Interviewer: How does a binder grip a surface where greasy side chains lie among charged ones, when burying a charge without a partner is costly? That is the problem at this site on the biotin--[biotin carboxyl-carrier protein] ligase of Ferrimicrobium.

The target: MDSTTPWRIILLDETESTNRTMIDRFARISLERLVVVADHQVAGRGRRGRSFYDIPRSGLACSVLVHLPRQAAINLLPLAVANAAVLAVRALGASGIVLKWPNDLMVGGGKLGGILVDGSFDGTTYQGVLGLGLNLTATPTLVDGRTLSRLIDTLDGYTGEDFFLLRDTLLLNYLRELNDQILRLLEGRTESVLASYREFSSTLGRQVRILRPEGEVIGLAEDVDQEGCLVVKTVSGRIALHVGDVEHLGVVGDL

The starting nanobody: EVQLVESGGGQVETGGSLRLSCQASGSISSIDLMAWFRQRPGKEREFVATIIIQFDLTTYGSSVKGRFTISRDNAKSTVYLQMNSLKPEDTAVYYCYAFTRGTRSWGQGTQVTVSS

Modelled complex:
């Protein structure tokens, strides 16, 4: 466990996307553990190319560069990022934060933020760019009209004037938790990562509709497996899904 | 659990400088983040500056960026706020803040008064 391993943090006033900035400007020339943080993303991207407009100084927008060996369980990396994000916000005193498979953090029925993992493999080493966006003091405008939530609404003792304090405290907590989650993957402790994800999941145990290019899947979301896939029990048997847009079906208490 | 003691406040003319100090109980190498806030008369408490101790990463509120500098001295368990080019609008009670492992600590505050 190496909580003292140095992160190098690059703080930008503005960028189009922290993942793209990391990929274009830093990933090819660095072996360091780099973090890019932006006060403003003007063209932030979600999963599957979705776009939204960000409000300056309203959220955490960061990308973390990691290098992992071939034997690491890189398929679980998005889950490890998700776990770290939940733990980081809870360390601020937030409650009610849950995960919606595959990439969403939720609170109070609204989307608090999302995760985007980009990566490449150079034959021996996986290079991952781990994007995290969290709504802190205001919410961006989303094209698809989804309900959004703010972290500040879950905390006591913060006001909108506390954006930088909230952002920097959260960043510190997140980097600490992310380092621990990645170490678990490096040490082969994959069941520990899965157990945390299952604990935080709002998708497991629910009837779901999952939209994919191959067609929709409807069934009970039962588990996440060792490959990070969502296991859904359908009328024709169990299917493991690597990606998809999830709609929670059902009753009162959905997040 | 961390106790914080501010000092260095006082009265200064417009354009002058002051340095505030915040001494923490124990070693500041064990503190995750320290910050300065201020409360101007009739206003809500306002963020001034923060430092993530491990990374020496500093962030400033827009009204003070370029004029104020947050720094630390680990040997003295102290964080400083160097305030230059002071304006009447900087008149406030200044509070030190620390965050460690989910625990938030506040100092009692020190008054800064900038006269025109």
């Amino acid at each position: 466990m190496d909580s003292t391993t140095p992160w190098r943090i690059i703080l930008l006033d503005e960028t189009e996307s922290t993942n793209r900035t990391m990929i274009d400007r830093f990933a090819r020339i660095s072996l360091e553990r780099l973090v890019v943080v932006a006060d403003h993303q003007v063209a932030g991207r979600g999963r599957r190319g979705r776009s939204f407009y960000d409000i300056p100084r309203s959220g955490l927008a960061c990308s973390v560069l990691v290098h992992l060996p071939r034997q690491a369980a890189i398929n679980l990396l998005p889950l490890a990022v998700a776990n770290a994000a939940v733990l980081a916000v809870r360390a601020l005193g937030a409650s009610g934060i849950v995960l919606k498979w595959p990439n969403d953090l939720m609170v109070g029925g609204g989307k608090l933020g999302g995760i985007l993992v980009d990566g490449s493999f150079d034959g021996t080493t996986y290079q991952g760019v781990l994007g995290l966006g969290l709504n802190l003091t205001a919410t961006p405008t989303l094209v698809d009209g989804r309900t959004l939530s703010r972290l500040i609404d879950t905390l006591d003792g913060y006001t909108g004037e506390d954006f930088f304090l909230l952002r920097d405290t959260l960043l510190l907590n997140y980097l600490r938790e992310l380092n621990d989650q990645i170490l678990r993957l490096l040490e082969g402790r994959t069941e520990s990562v899965l157990a945390s994800y299952r604990e935080f999941s709002s998708t497991l145990g629910r009837q779901v509709r999952i939209l994919r290019p191959e067609g929709e899947v409807i069934g009970l979301a039962e588990d996440v497996d060792q490959e990070g896939c969502l296991v859904v029990k359908t009328v024709s048997g169990r299917i493991a899904l690597h990606v998809g847009d999830v709609e929670h079906l059902g009753v009162v208490g959905d997040l | 659990e961390v106790q914080l003691v501010e000092s260095g406040g006082g009265q200064v003319e417009t354009g002058g400088s002051l340095r505030l100090s915040c001494q923490a109980s124990g070693s500041i190498s064990s503190i995750d983040l320290m910050a300065w806030f201020r409360q101007r008369p009739g206003k809500e408490r306002e963020f001034v500056a923060t430092i993530i101790i491990q990374f020496d990463l500093t962030t400033y509120g827009s009204s003070v960026k370029g004029r104020f500098t947050i720094s630390r001295d680990n040997a003295k368990s102290t964080v400083y706020l160097q305030m230059n080019s002071l304006k009447p609008e900087d008149t406030a009670v200044y509070y030190c803040y620390a965050f460690t492992r989910g625990t938030r600590s506040w100092g009692q505050g020190t008054q800064v008064t900038v006269s025109s």

Designer: It has to suit both kinds of chemistry. Every structure and change in binding here is computed, not measured. Numbering runs sequentially along each chain, not by an antibody scheme.

Interviewer: In the binder's CDR3 loop, R101 lies against the target's R176, positive beside positive. What does R101E do?

Designer: Predicted affinity holds level, so the template, our best design so far, stays. E101 has no lasting target contact, so reversing the charge apparently earns no salt bridge there.

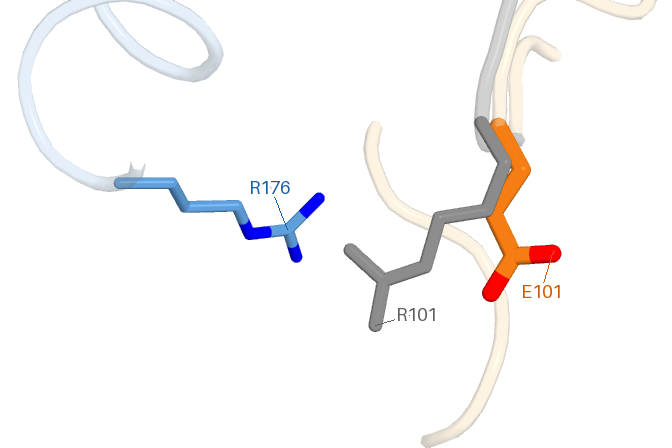
R101E near target R176, with the old side chain gray, the new one orange and target residues blue. Only one of the repeated predictions is pictured each time, with dashes for its possible hydrogen bonds; only those that persist from model to model count as bonds in the text.

Interviewer: D32, in CDR1, touches target L172 and forms a salt bridge with R176. What about D32E?

Designer: No real change is predicted, and the template stands. Glutamate keeps both contacts, suggesting room for a longer acid.

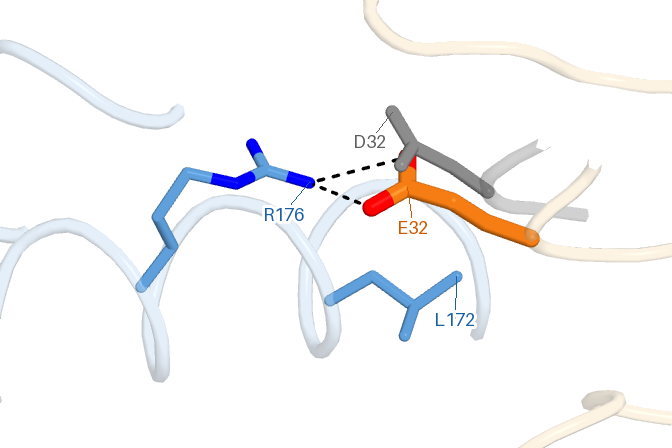
D32E beside target L172 and R176.

Interviewer: And L33H+R104N? L33 in CDR1 rests on target L165, D168 and T169. R104 in CDR3 meets target Y158 and hydrogen-bonds to the backbone of D156.

Designer: Predicted affinity falls sharply. This mutant has no reliable placement on the target. Polar histidine may suit the patch poorly, or asparagine may lack arginine's reach, but the effects can't be separated.

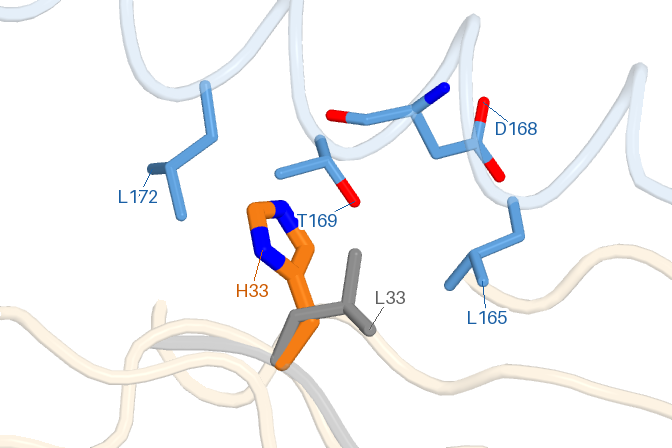
L33H, overlaid on the template's pose, with target L165, D168, T169 and L172.

Interviewer: What if D32N neutralizes the acid facing target L172 and R176?

Designer: That is expected to hurt badly, and it leaves the binding arrangement uncertain. Asparagine is about aspartate's size, so the lost charge may contribute, though that needn't hold for every neutral replacement.

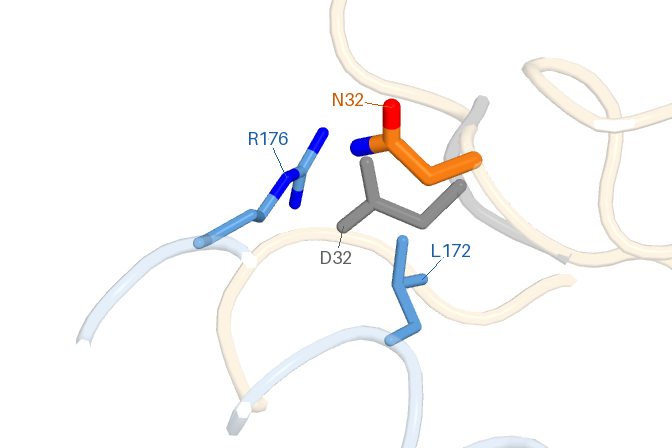
D32N with target L172 and R176.

Interviewer: L33F+Y97R changes the leucine over target L165, D168 and T169, plus a CDR3 tyrosine that also touches L165. What happens?

Designer: There is a large fall in predicted affinity, with no dependable complex. Phenylalanine might crowd the helix, or arginine might put a charge against greasy L165.

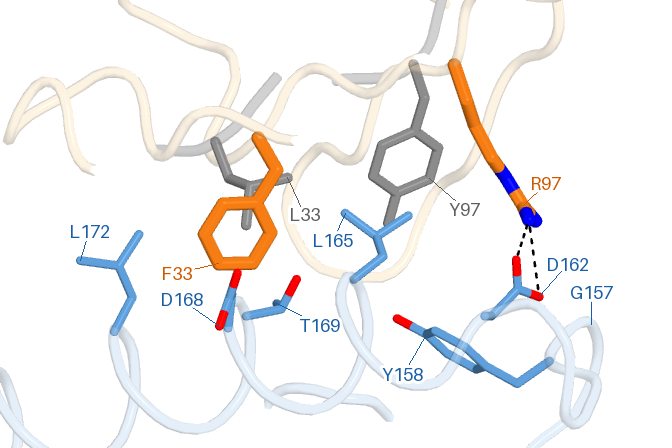
L33F+Y97R among target G157, Y158, D162, L165, D168, T169 and L172.

Interviewer: And L33G, which removes that same leucine side chain from the target helix?

Designer: Predicted affinity rises, and this becomes the template. Glycine makes no stable contact itself, but binder F55 gains target L172 and binder F99 gains target L165. Perhaps leucine fits awkwardly, and removing it lets its neighbors settle.

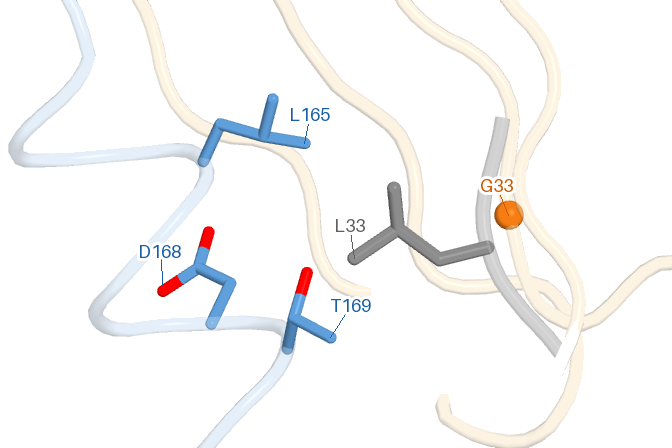
L33G opposite target L165, D168 and T169.

Interviewer: In this template, D32 still meets target L172 and R176, while R104 leans on target Y158. How does D32F+R104K fare?

Designer: The pair is expected to hurt greatly, and no trustworthy placement emerges. Phenylalanine cannot form the salt bridge, and lysine lacks arginine's flat end for stacking on a ring. Either could matter.

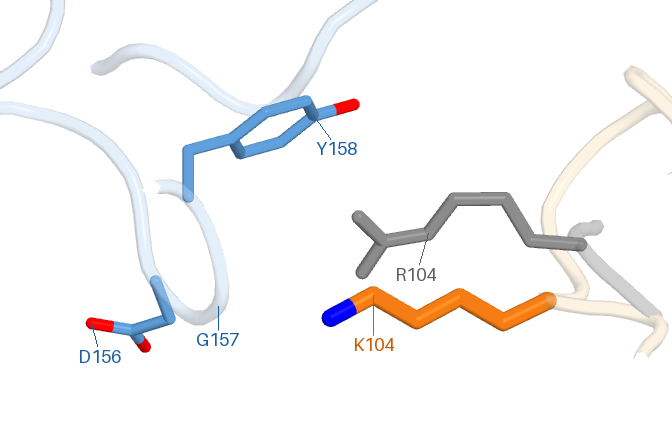
R104K, overlaid on the template's pose, with target D156, G157 and Y158.

Interviewer: G33 has no regular partner on the target. What comes of G33I?

Designer: It is expected to help, and it is carried forward. I33 touches target D168, T169 and L172, whereas leucine meets L165 instead of L172. Since glycine also beats leucine, shape probably matters more than bulk: isoleucine branches closer to the backbone.

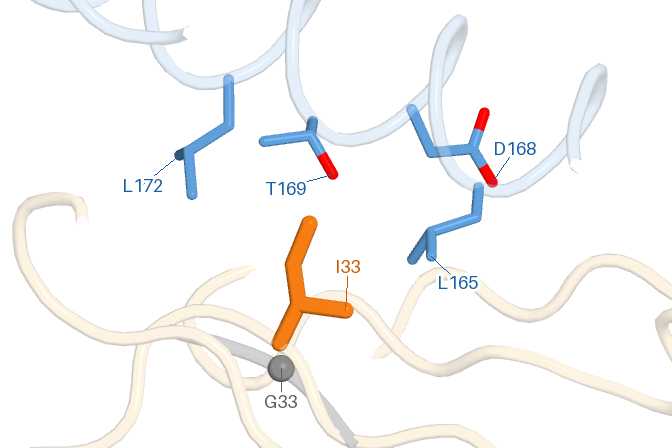
G33I with target L165, D168, T169 and L172.

Interviewer: Consider L57K+R104L. L57 in CDR2 covers target I9 and L11. R104 now touches target Y158 and hydrogen-bonds to the backbone of D156 and G157.

Designer: Predicted affinity drops steeply, leaving no credible pose. Lysine brings charge to a greasy strand, and leucine's side chain cannot make those hydrogen bonds, so both edits are suspects.

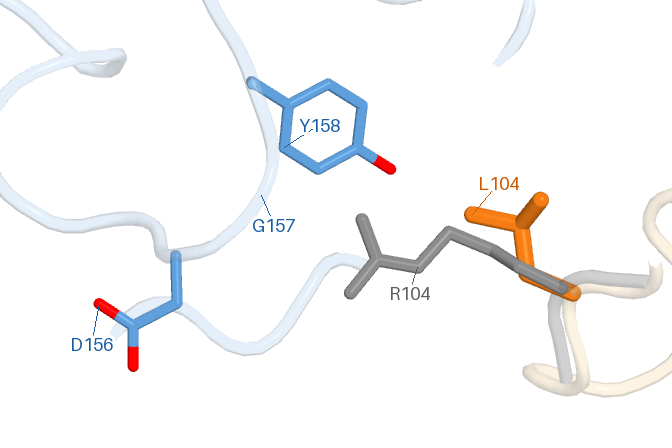
R104L, overlaid on the template's pose, with target D156, G157 and Y158.

Interviewer: T50, in CDR2, sits against target D168. What about T50E?

Designer: That is expected to hurt, so threonine stays. E50 reaches target F164 but puts its negative charge beside D168, which loses its hydrogen bond to binder T59. Repulsion likely outweighs the added packing.

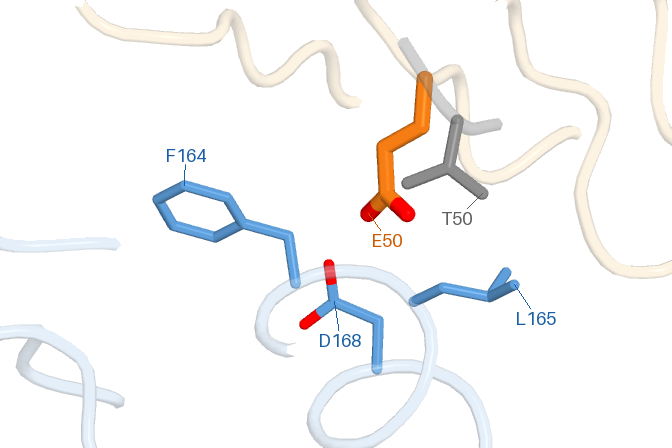
T50E near target F164, L165 and D168.

Interviewer: And A35L+F55H? A35 in CDR1 only grazes target L165, while F55 in CDR2 nestles among target W7, I9, L172 and L175.

Designer: Predicted affinity falls a long way, and the mutant cannot be placed with confidence. Histidine may be too polar for that hydrophobic cluster, or leucine too large for alanine's space.

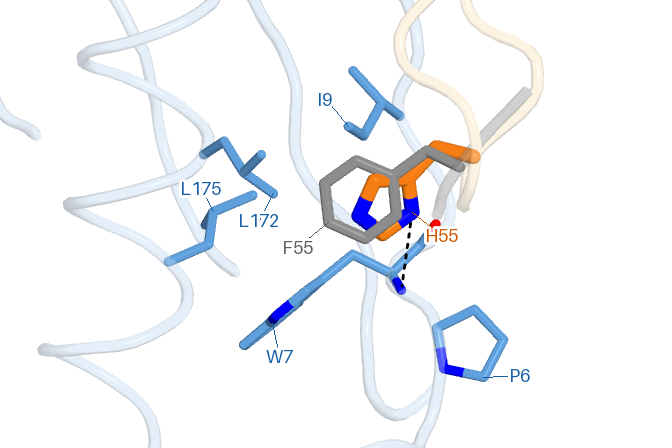
F55H among target P6, W7, I9, L172 and L175.

Interviewer: L57F+T58I alters two CDR2 neighbors. L57 lies on target I9 and L11, and T58 just brushes L11. What follows?

Designer: A rise in predicted affinity makes this the template. F57 keeps both strand contacts and adds target D168, while I58 has no persistent contact. The broader ring plausibly fills the space better, though neither edit is tested alone.

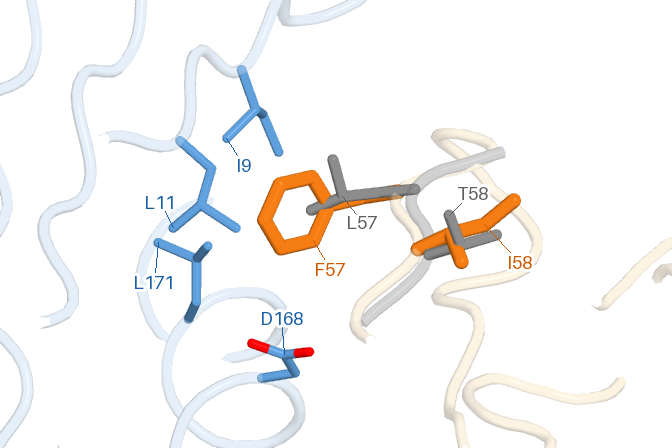
L57F+T58I with target I9, L11, D168 and L171.

Interviewer: What about T100S, at a CDR3 position with no settled target contact?

Designer: Predicted affinity is essentially unchanged, so the template keeps threonine. Serine doesn't engage the target either, which probably explains the indifference.

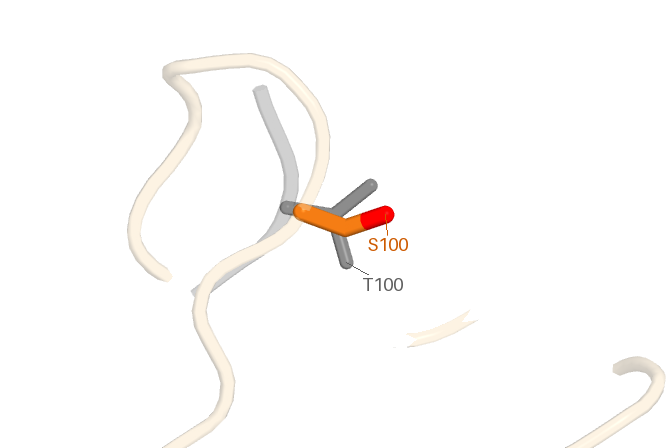
T100S, with no target residue near enough to draw.

Interviewer: D32Q+F99Y replaces the acid touching target L172 and R176, and a CDR3 ring resting on target T169. How does it compare?

Designer: It comes out about even in predicted affinity and isn't kept. Q32 holds L172 without the salt bridge, binder Q54 loses its hydrogen bond to R176, and Y99 still touches T169. So the bridge seems dispensable here, despite D32N. Glutamine may fit better than asparagine, or tyrosine may offset a loss.

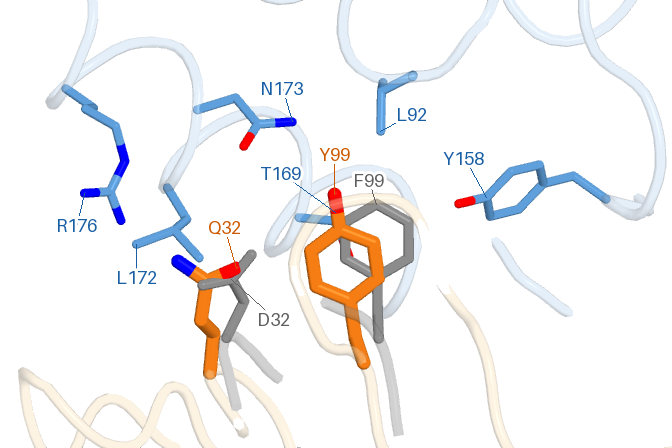
D32Q+F99Y with target L92, Y158, T169, L172, N173 and R176.

Interviewer: And F99Y+R101G? F99 rests on target T169, and R101 by now has no steady partner.

Designer: Together they are expected to help, and both join the template. Y99 keeps T169 and hydrogen-bonds to target N173 and the backbone of A91. Those bonds are absent in D32Q+F99Y, so glycine may let the loop position the hydroxyl, but the credit belongs to the pair.

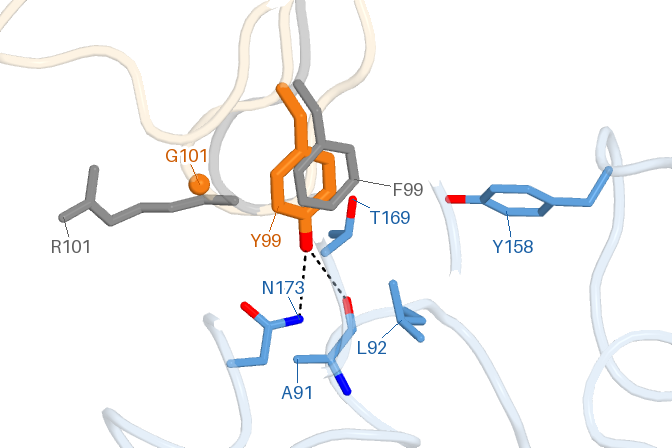
F99Y+R101G with target A91, L92, Y158, T169 and N173.

Interviewer: Which design is best overall?

Designer: That one, which carries L33I+L57F+T58I+F99Y+R101G relative to the start. Its predicted binding is far better, and its modelled interface is confident.

Its sequence: EVQLVESGGGQVETGGSLRLSCQASGSISSIDIMAWFRQRPGKEREFVATIIIQFDFITYGSSVKGRFTISRDNAKSTVYLQMNSLKPEDTAVYYCYAYTGGTRSWGQGTQVTVSS

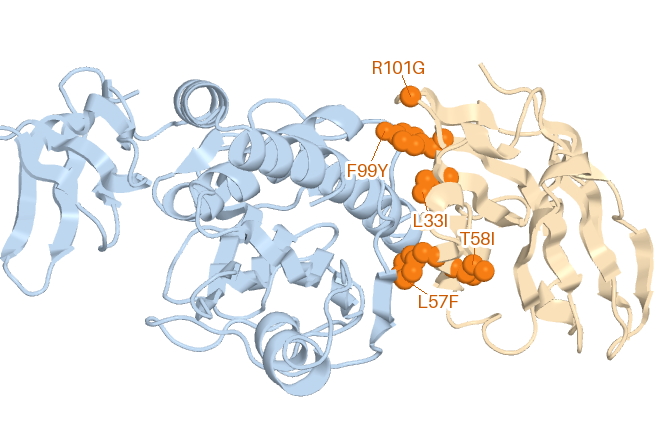
The final complex, with the target pale blue, the binder pale orange and side chains that differ from the start as orange spheres.

Interviewer: So what does this target want from a binder?

Designer: The predictions favor a well-shaped hydrophobic center. Binder I33 and I52 meet target L172, while aromatic rings at binder 55 and 57 cover the patch around target I9. Binder F37, F47 and Y97 cover target F164 and L165.

They also favor matched polar partners: binder D32, or glutamate there, for target R176; binder T59 for target D168; binder Y99, alongside G101, for target N173; and binder R104 for the target backbone at D156 and G157.

On the binder, they disfavor an acid at 50 and asparagine at 32. Mutants that put polar or charged residues at 33, 55, 57 or 97, or replace R104, also fare badly, though that warning rests entirely on paired edits.